The target is a DUF2922 domain-containing protein from Bacillales: MNKTLELVFITEEGKNASLTVDNPLEPVDPAAVQAAMQVVIDENLFISPSGALTGIKSARVVSRGVEAVELGV

The starting antibody Fv, with heavy (HC) and light (LC) chains each numbered sequentially: VH: QVQLQESGPGLVKPSQTLSLTCSFSGFSKTVSEINSGWIRQPSGKGLEWLAHILRNDKKRYNPSLKSRLTISKDTSKNQVSLKITSVTAADTAVYFCAREPNDDDPPGSWGQGTLVTVSS VL: DIQMTQSTSSLSASVGDRVTITCRASQSILFLLNWYQQKPGKAVKLLIYWADRLQSGVPSRFSGSGSGTDYTLTISSLQQEDFATYFCQQISSGTRTFGQGTKLEIK

In silico complex, binder last:
């Protein structure tokens, strides 16, 4: 299963900006995620079209599964 | 072709101040729009981070060297500079400037480096 | 401050080998880690930023992974041009600390 950790921030213009981390090891530690998101803000590591990051909004692990449909062709 | 080019004195006497300049060319963004900084490498040794200056003008220094370091930028010349006070032979190294990667335009680039020798 | 340890200073391998280089942080850094390649007489080259993101122009045989304190750089099939010294760097604590480096040598 391919999983991504989606990190959502608030920008200077009040809009959302997101970063993704592929294949996060589980279980995800919420305190470590929050700390890393704060560093991204404090160190100005990501700059969105709607301005610098000003706050943390949310984080989630997104999973996708693929199941092949067998065709008689 | 984007480039970072270090400029320095080559030779500095002990107790003097070492001054380094990094010039940026070929980038779509200027020094006021990026994070950048300085790393050094003594001969045959590893990389030692010295300082960074952020897009919002905040400064970050290696704590073991902080009292001797000053980083600054000159937006009119598109340059970042580093000063190291009270140099000794331990400051002999190749000095690199570098730009940090960023998610929407992530060219993490380094200059070729400039050798500085501290010798009496 | 966060210390970065590359416990292997030198590694020997042959062209075509799968090679892994490891880096350990003194505390959790999640994804805030970069990998660099250094060859004599050349500019230092960014390979991987933010743990697993491949820098533009870097061959896909390079990959990064890791979590918490333990991080790896993998070269899936070693090429002649990959013999170099590799450094990790943390950017998690307001500092940018490097590991000691791992020299990859031809066997």
């Amino acid at each position: 299963m391919n999983k991504t950790l989606e990190l959502v921030f608030i920008t200077e213009e009040g809009k959302n900006a997101s970063l993704t981390v592929d294949n996060p090891l589980e279980p995800v530690d919420p305190a470590a995620v929050q700390a890393a998101m704060q560093v991204v803000i404090d160190e100005n590591l990501f700059i969105s079209p709607s301005g610098a990051l000003t706050g943390i909004k949310s984080a989630r692990v997104v999973s996708r599964g693929v199941e092949a449909v067998e065709l008689g062709v | 072709q984007v480039q970072l080019q270090e400029s320095g004195p080559g030779l500095v006497k002990p107790s003097q101040t070492l001054s380094l300049t990094c010039s940026f060319s070929g980038f779509s963004k200027t020094v006021s729009e990026i994070n950048s900084g300085w790393i050094r490498q003594p001969s045959g040794k590893g990389l030692e981070w010295l300082a960074h200056i952020l897009r919002n003008d905040k400064k970050r220094y290696n704590p073991s060297l902080k009292s001797r370091l000053t980083i600054s930028k000159d937006t009119s010349k598109n340059q970042v500079s580093l000063k190291i006070t009270s140099v000794t032979a331990a400051d002999t190294a190749v000095y690199f400037c570098a730009r940090e990667p960023n998610d929407d335009d992530p060219p993490g680039s380094w200059g070729q480096g400039t050798l500085v020798t501290v010798s009496s | 401050d966060i210390q970065m340890t590359q416990s292997t200073s030198s590694l020997s391998a042959s062209v075509g080998d799968r090679v892994t280089i490891t880096c350990r942080a003194s505390q959790s850094i999640l994804f805030l880690l970069n990998w660099y390649q250094q060859k004599p007489g050349k500019a230092v080259k960014l390979l991987i930023y933010w743990a697993d993101r491949l820098q533009s122009g870097v061959p896909s045989r390079f990959s990064g992974s890791g979590s918490g304190t333990d991080y790896t750089l993998t070269i899936s099939s070693l090429q002649q041009e990959d013999f170099a010294t590799y450094f990790c760097q943390q950017i998690s604590s307001g500092t940018r600390t490097f590991g000691q480096g791992t020299k990859l040598e031809i066997k």

Every structure and binding outcome here is a prediction, with no experimental measurement behind it.

Assume HC N102F, LC F31I, LC D52H and LC R53L are introduced together. Is binding predicted to drop? Yes, it is, so the starting design remains the template, the best design so far. HC F102 gains contact with target F46 and I47, and LC H52 meets target V21. However, LC F31 touches target L7, V21 and V40, whereas isoleucine keeps only V21, and LC L53 loses the arginine's hydrogen bond to the target T20 backbone. These losses may outweigh the gains, but the trial isolates no replacement.

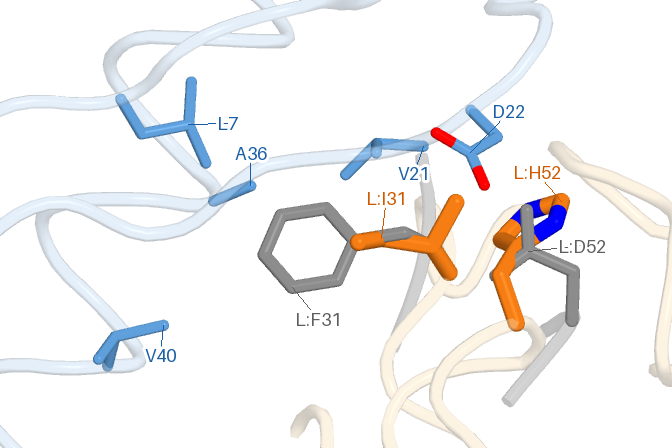
LC F31I and LC D52H beside target L7, V21, D22 and V40, with old side chains gray, new ones orange and target residues blue. Here and below, any dashes link polar atoms that lie close in one sampled model; only those that persist from model to model count as bonds in the text.

Would HC N35D make the binder better? Probably not; it looks worse. Asparagine hydrogen-bonds to the backbone of target E43 and N44, while aspartate bonds only to N44. Aspartate has a similar shape but lacks the amide's hydrogen-bond donor and brings a negative charge toward an acidic patch, which may explain the drop despite new bonds elsewhere.

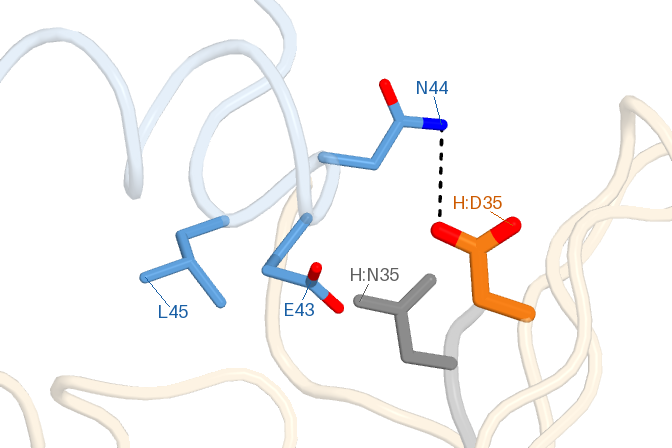
HC N35D with target E43, N44 and L45.

Suppose you could order the HC R55Q variant. Should you expect better or worse binding than the template's? Worse; predicted binding drops. Arginine lies against target I47, and glutamine trades that contact for a hydrogen bond to target N44. Arginine's long side chain offers nonpolar surface as well as charge, and the new bond apparently does not make up for its loss.

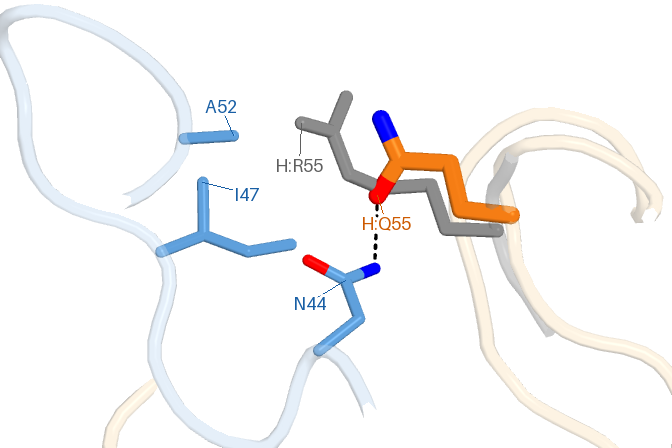
HC R55Q with target N44, I47 and A52.

Can you tell me whether HC R60Y, HC D103V, HC D104L and LC F31Y together improve affinity? No, predicted affinity drops. The binder shifts on the target. HC V103 gains a backbone hydrogen bond with target N44 and rests against L45, F46 and I47, while HC L104 stays peripheral. But HC Y60 loses the salt bridge to target E43, and LC Y31 loses target L7 and V40. Either loss could matter, though the shift makes blame hard to assign.

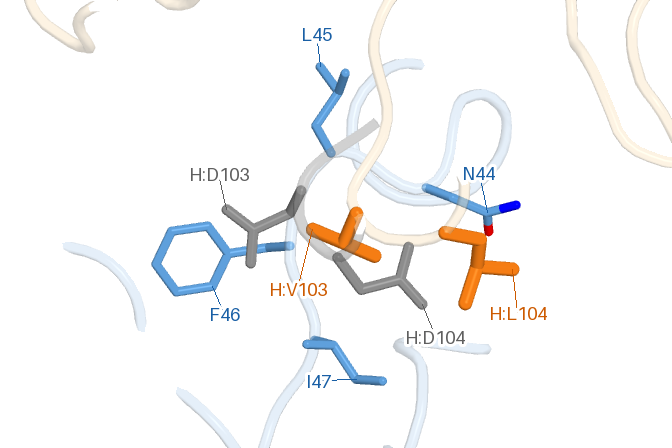
HC D103V and HC D104L with target N44, L45, F46 and I47, the old binder laid onto the new pose.

True or false: with HC N35Y, the binder no longer binds as well as the template. True; it is predicted to bind far less well. Tyrosine leans on target E43 but gives up the backbone hydrogen bonds to E43 and N44, and LC F31 loses target V40. Together with the aspartate trial, this suggests that the site needs a small, neutral amide.

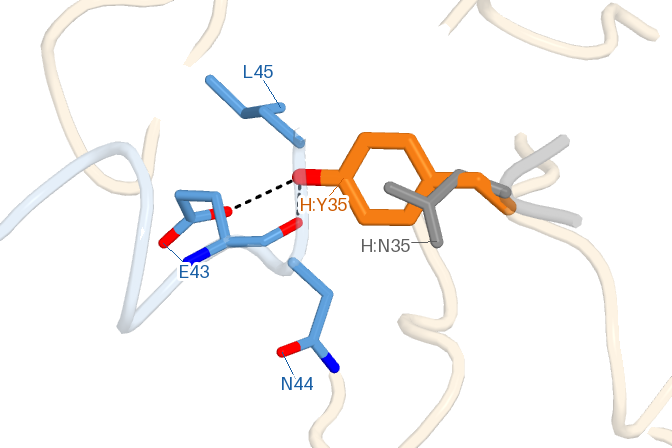
HC N35Y with target E43, N44 and L45.

Does the LC D52T variant retain less affinity than the template? No, it is predicted to hold more, and it becomes the template. Aspartate sits close to target D22, pairing two negative charges. Neutral threonine only grazes D22, so the benefit plausibly comes from relieving repulsion.

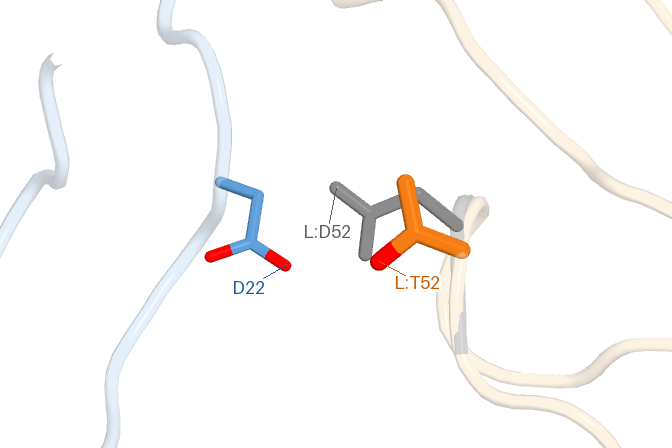
LC D52T with target D22.

Assume HC N102T is added. Is binding predicted to drop? No, it is predicted to rise, and the replacement is carried forward. Both side chains rest against target L45, so that contact explains little. Elsewhere, HC N56 meets target N44 and LC S93 hydrogen-bonds to target D42, while HC D104 leaves target F46. The benefit may be indirect.

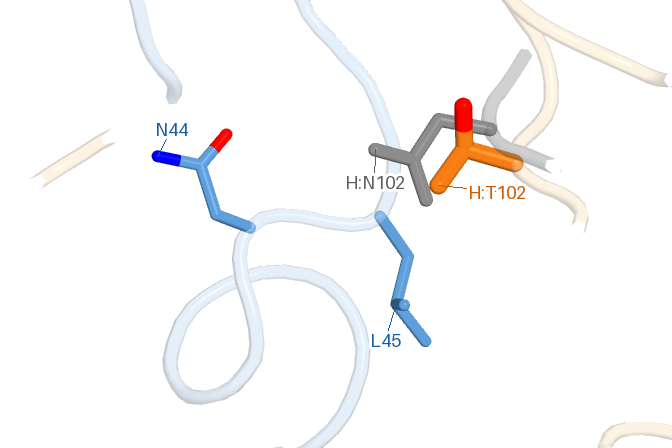
HC N102T with target N44 and L45.

Would HC D103E, HC P107E, LC L30M and LC T52D together make the binder better? Probably, yes, and this variant becomes the template. LC M30 keeps target V33 and A36 and exchanges the strand residue L5 for the helix residue A32. HC E103 preserves a backbone hydrogen bond with target L45 and contact with F46, while HC position 107 has no lasting contact in either form. LC D52 actually restores the like charge beside target D22. The contacts do not explain the gain, and no single replacement can claim it.

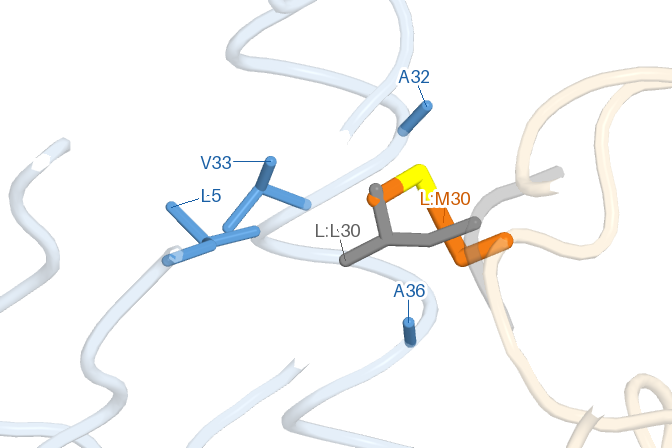
LC L30M with target L5, A32, V33 and A36.

If you order the LC G94N variant, should it bind better or worse? Neither; the prediction is about the same, and the template stands. Glycine and asparagine both only brush target E43, so the added amide seems to find no useful partner.

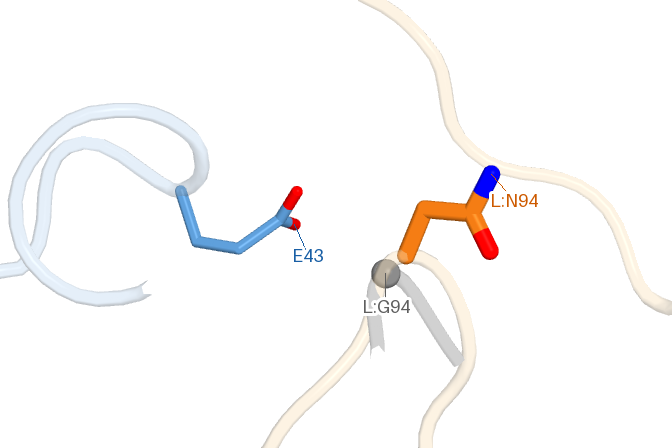
LC G94N with target E43.

Could you say whether HC E100L improves affinity? No, computed affinity is steady, and glutamate stays. It has only a glancing contact with target L45, and leucine makes no lasting one. A hydrophobic side chain presumably offers little unless it reaches the target.

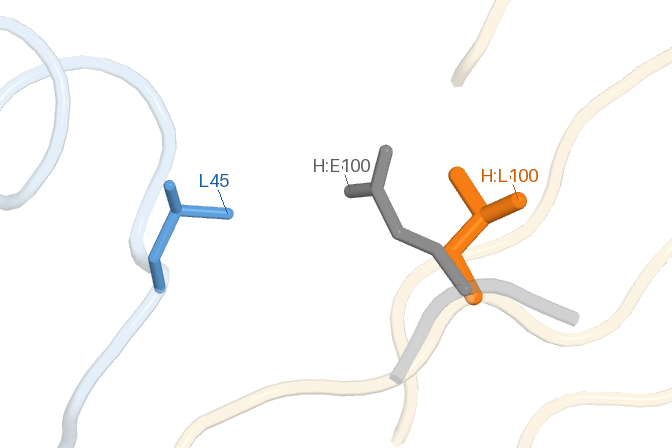
HC E100L with target L45.

True or false: HC E103L weakens binding relative to the template. False; it is predicted to bind just as well, though it is not adopted. Leucine adds target L19 while keeping the F46 contact and the hydrogen bond with L45. That bond joins backbone to backbone, which may be why such different side chains serve equally.

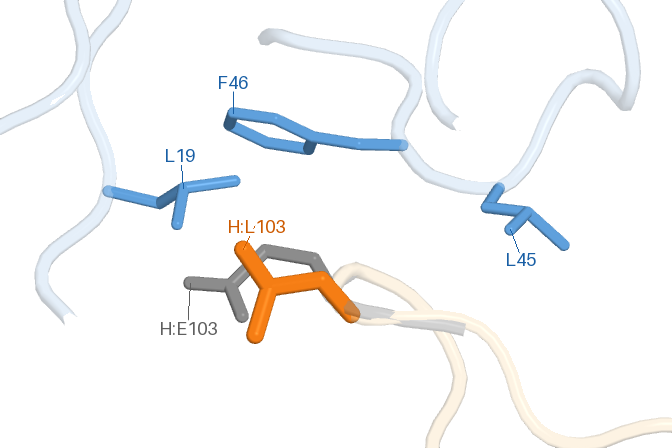
HC E103L with target L19, L45 and F46.

Does the HC N56D variant retain less affinity? No, it is predicted to retain the same, and the template is unchanged. Asparagine sits against target N44, and aspartate hydrogen-bonds to it. A charged group must shed water to form such a bond, which may cancel the reward.

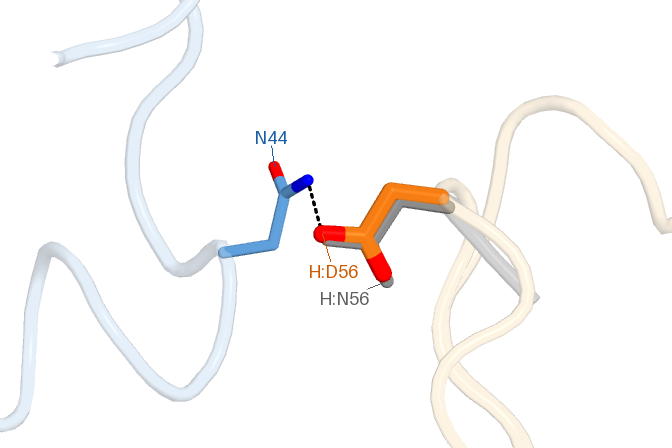
HC N56D with target N44.

Assume LC G94M is introduced. Is binding predicted to fall? No, it is predicted to stay level, and glycine remains. Even the long methionine scarcely reaches target E43. As with asparagine, this position appears to tolerate a side chain without profiting from it.

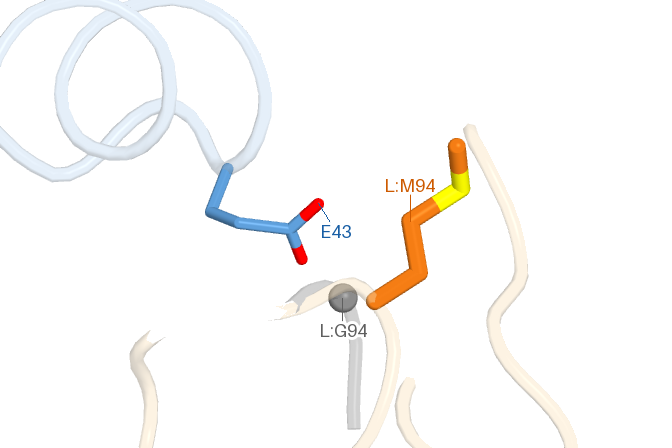
LC G94M with target E43.

Would LC M30L make the binder better? Probably not; it looks unchanged, so methionine stays. Leucine regains target L5 in place of A32 and keeps V33 and A36. Either hydrophobic residue seems to suit this helix face, and methionine alone is unlikely to explain the earlier combined gain.

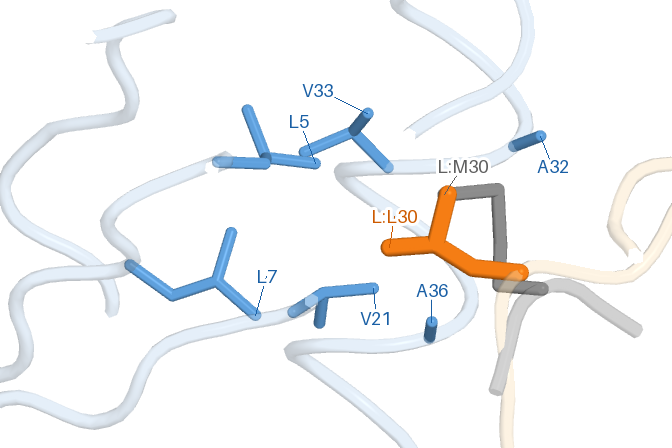
LC M30L with target L5, A32, V33 and A36.

Imagine ordering the LC S92Y variant. Would it bind better or worse than the template? Neither; modelled binding is about the same, and serine is kept. Serine hardly meets target V39, whereas tyrosine lies against both A36 and V39. The contacts do not reveal why this extra coverage earns nothing.

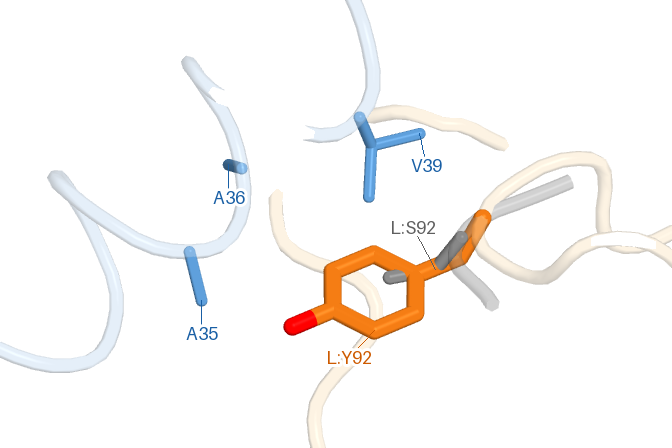
LC S92Y with target A35, A36 and V39.

Can anyone tell me whether HC L54H, HC R55L, HC E103L and LC L32M together improve affinity? No, predicted affinity drops sharply, and the template stands. HC L55 still touches target N44 and I47 but loses the hydrogen bonds that arginine makes to N44 in this template. HC R60 also loses its bond to the target D42 backbone. New bonds, including one from HC H54 to target N44, apparently fail to compensate. LC M32 keeps target A36 and V39, and HC E103L is neutral alone, so suspicion falls on HC positions 54 and 55, without proof.

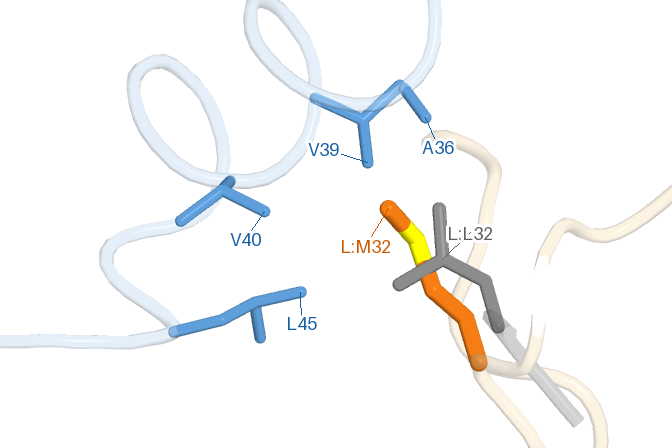
LC L32M with target A36, V39, V40 and L45.

True or false: with LC W50Y, the binder falls behind the template. False; it is predicted to bind just as well, and tryptophan stays. Tryptophan covers target L19 and L45, while tyrosine instead hydrogen-bonds to the L45 backbone. The polar bond may offset the lost nonpolar contact.

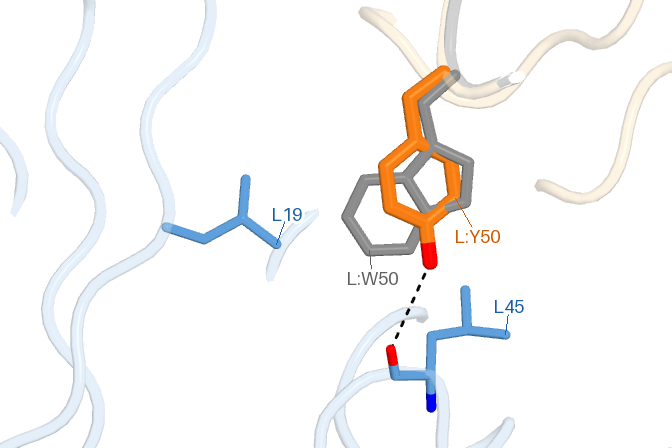
LC W50Y with target L19 and L45.

Does the HC T102N variant retain less affinity than the template? No, its predicted affinity is about the same, and threonine is kept. Both residues contact target L45. Threonine's earlier advantage does not reappear, so its value may depend on the surrounding sequence, which now includes HC E103 and HC E107.

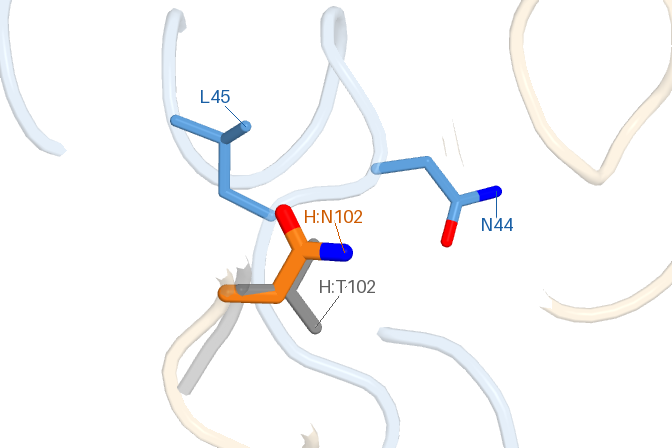
HC T102N with target N44 and L45.

The best design overall is the template from the eighth trial, predicted to bind far better than the start, with a confidently modelled interface. It differs from the start by HC N102T, HC D103E, HC P107E and LC L30M: VH: QVQLQESGPGLVKPSQTLSLTCSFSGFSKTVSEINSGWIRQPSGKGLEWLAHILRNDKKRYNPSLKSRLTISKDTSKNQVSLKITSVTAADTAVYFCAREPTEDDPEGSWGQGTLVTVSS VL: DIQMTQSTSSLSASVGDRVTITCRASQSIMFLLNWYQQKPGKAVKLLIYWADRLQSGVPSRFSGSGSGTDYTLTISSLQQEDFATYFCQQISSGTRTFGQGTKLEIK

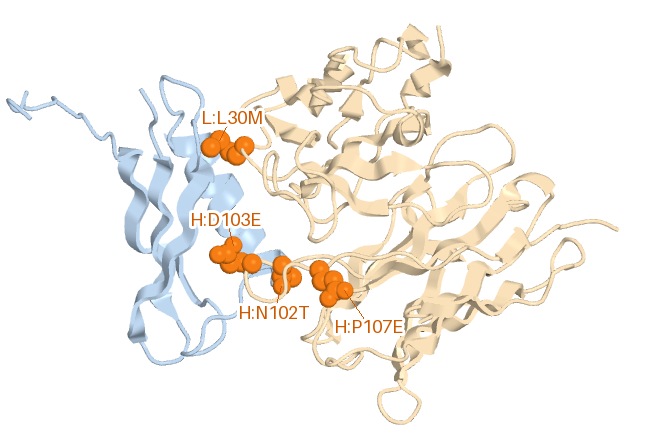
The whole final complex, with the target pale blue, the binder pale orange and side chains that differ from the start as orange spheres.

So what does this target want from a binder? Along target D42 to I47, the predictions favor well-placed polar partners: asparagine at HC 35 for the backbone of E43 and N44, arginine at HC 55 for N44 and I47, and probably arginine at HC 60, which joins LC R96 in pairing with E43. HC 103 bonds to target L45 through its backbone and accepts glutamate or leucine.

Across the target's nonpolar helix and strand surface, the predictions favor leucine or methionine at LC 30 and tryptophan or tyrosine at LC 50. They also lean toward phenylalanine at LC 31, though that evidence comes only from combined replacements. A neutral threonine at LC 52 can help beside target D22, even though the best design carries aspartate there.

The predictions argue against an acid or a bulky ring at HC 35 and against giving up the arginine at HC 55, and they offer no reward for simply enlarging LC 92 or LC 94.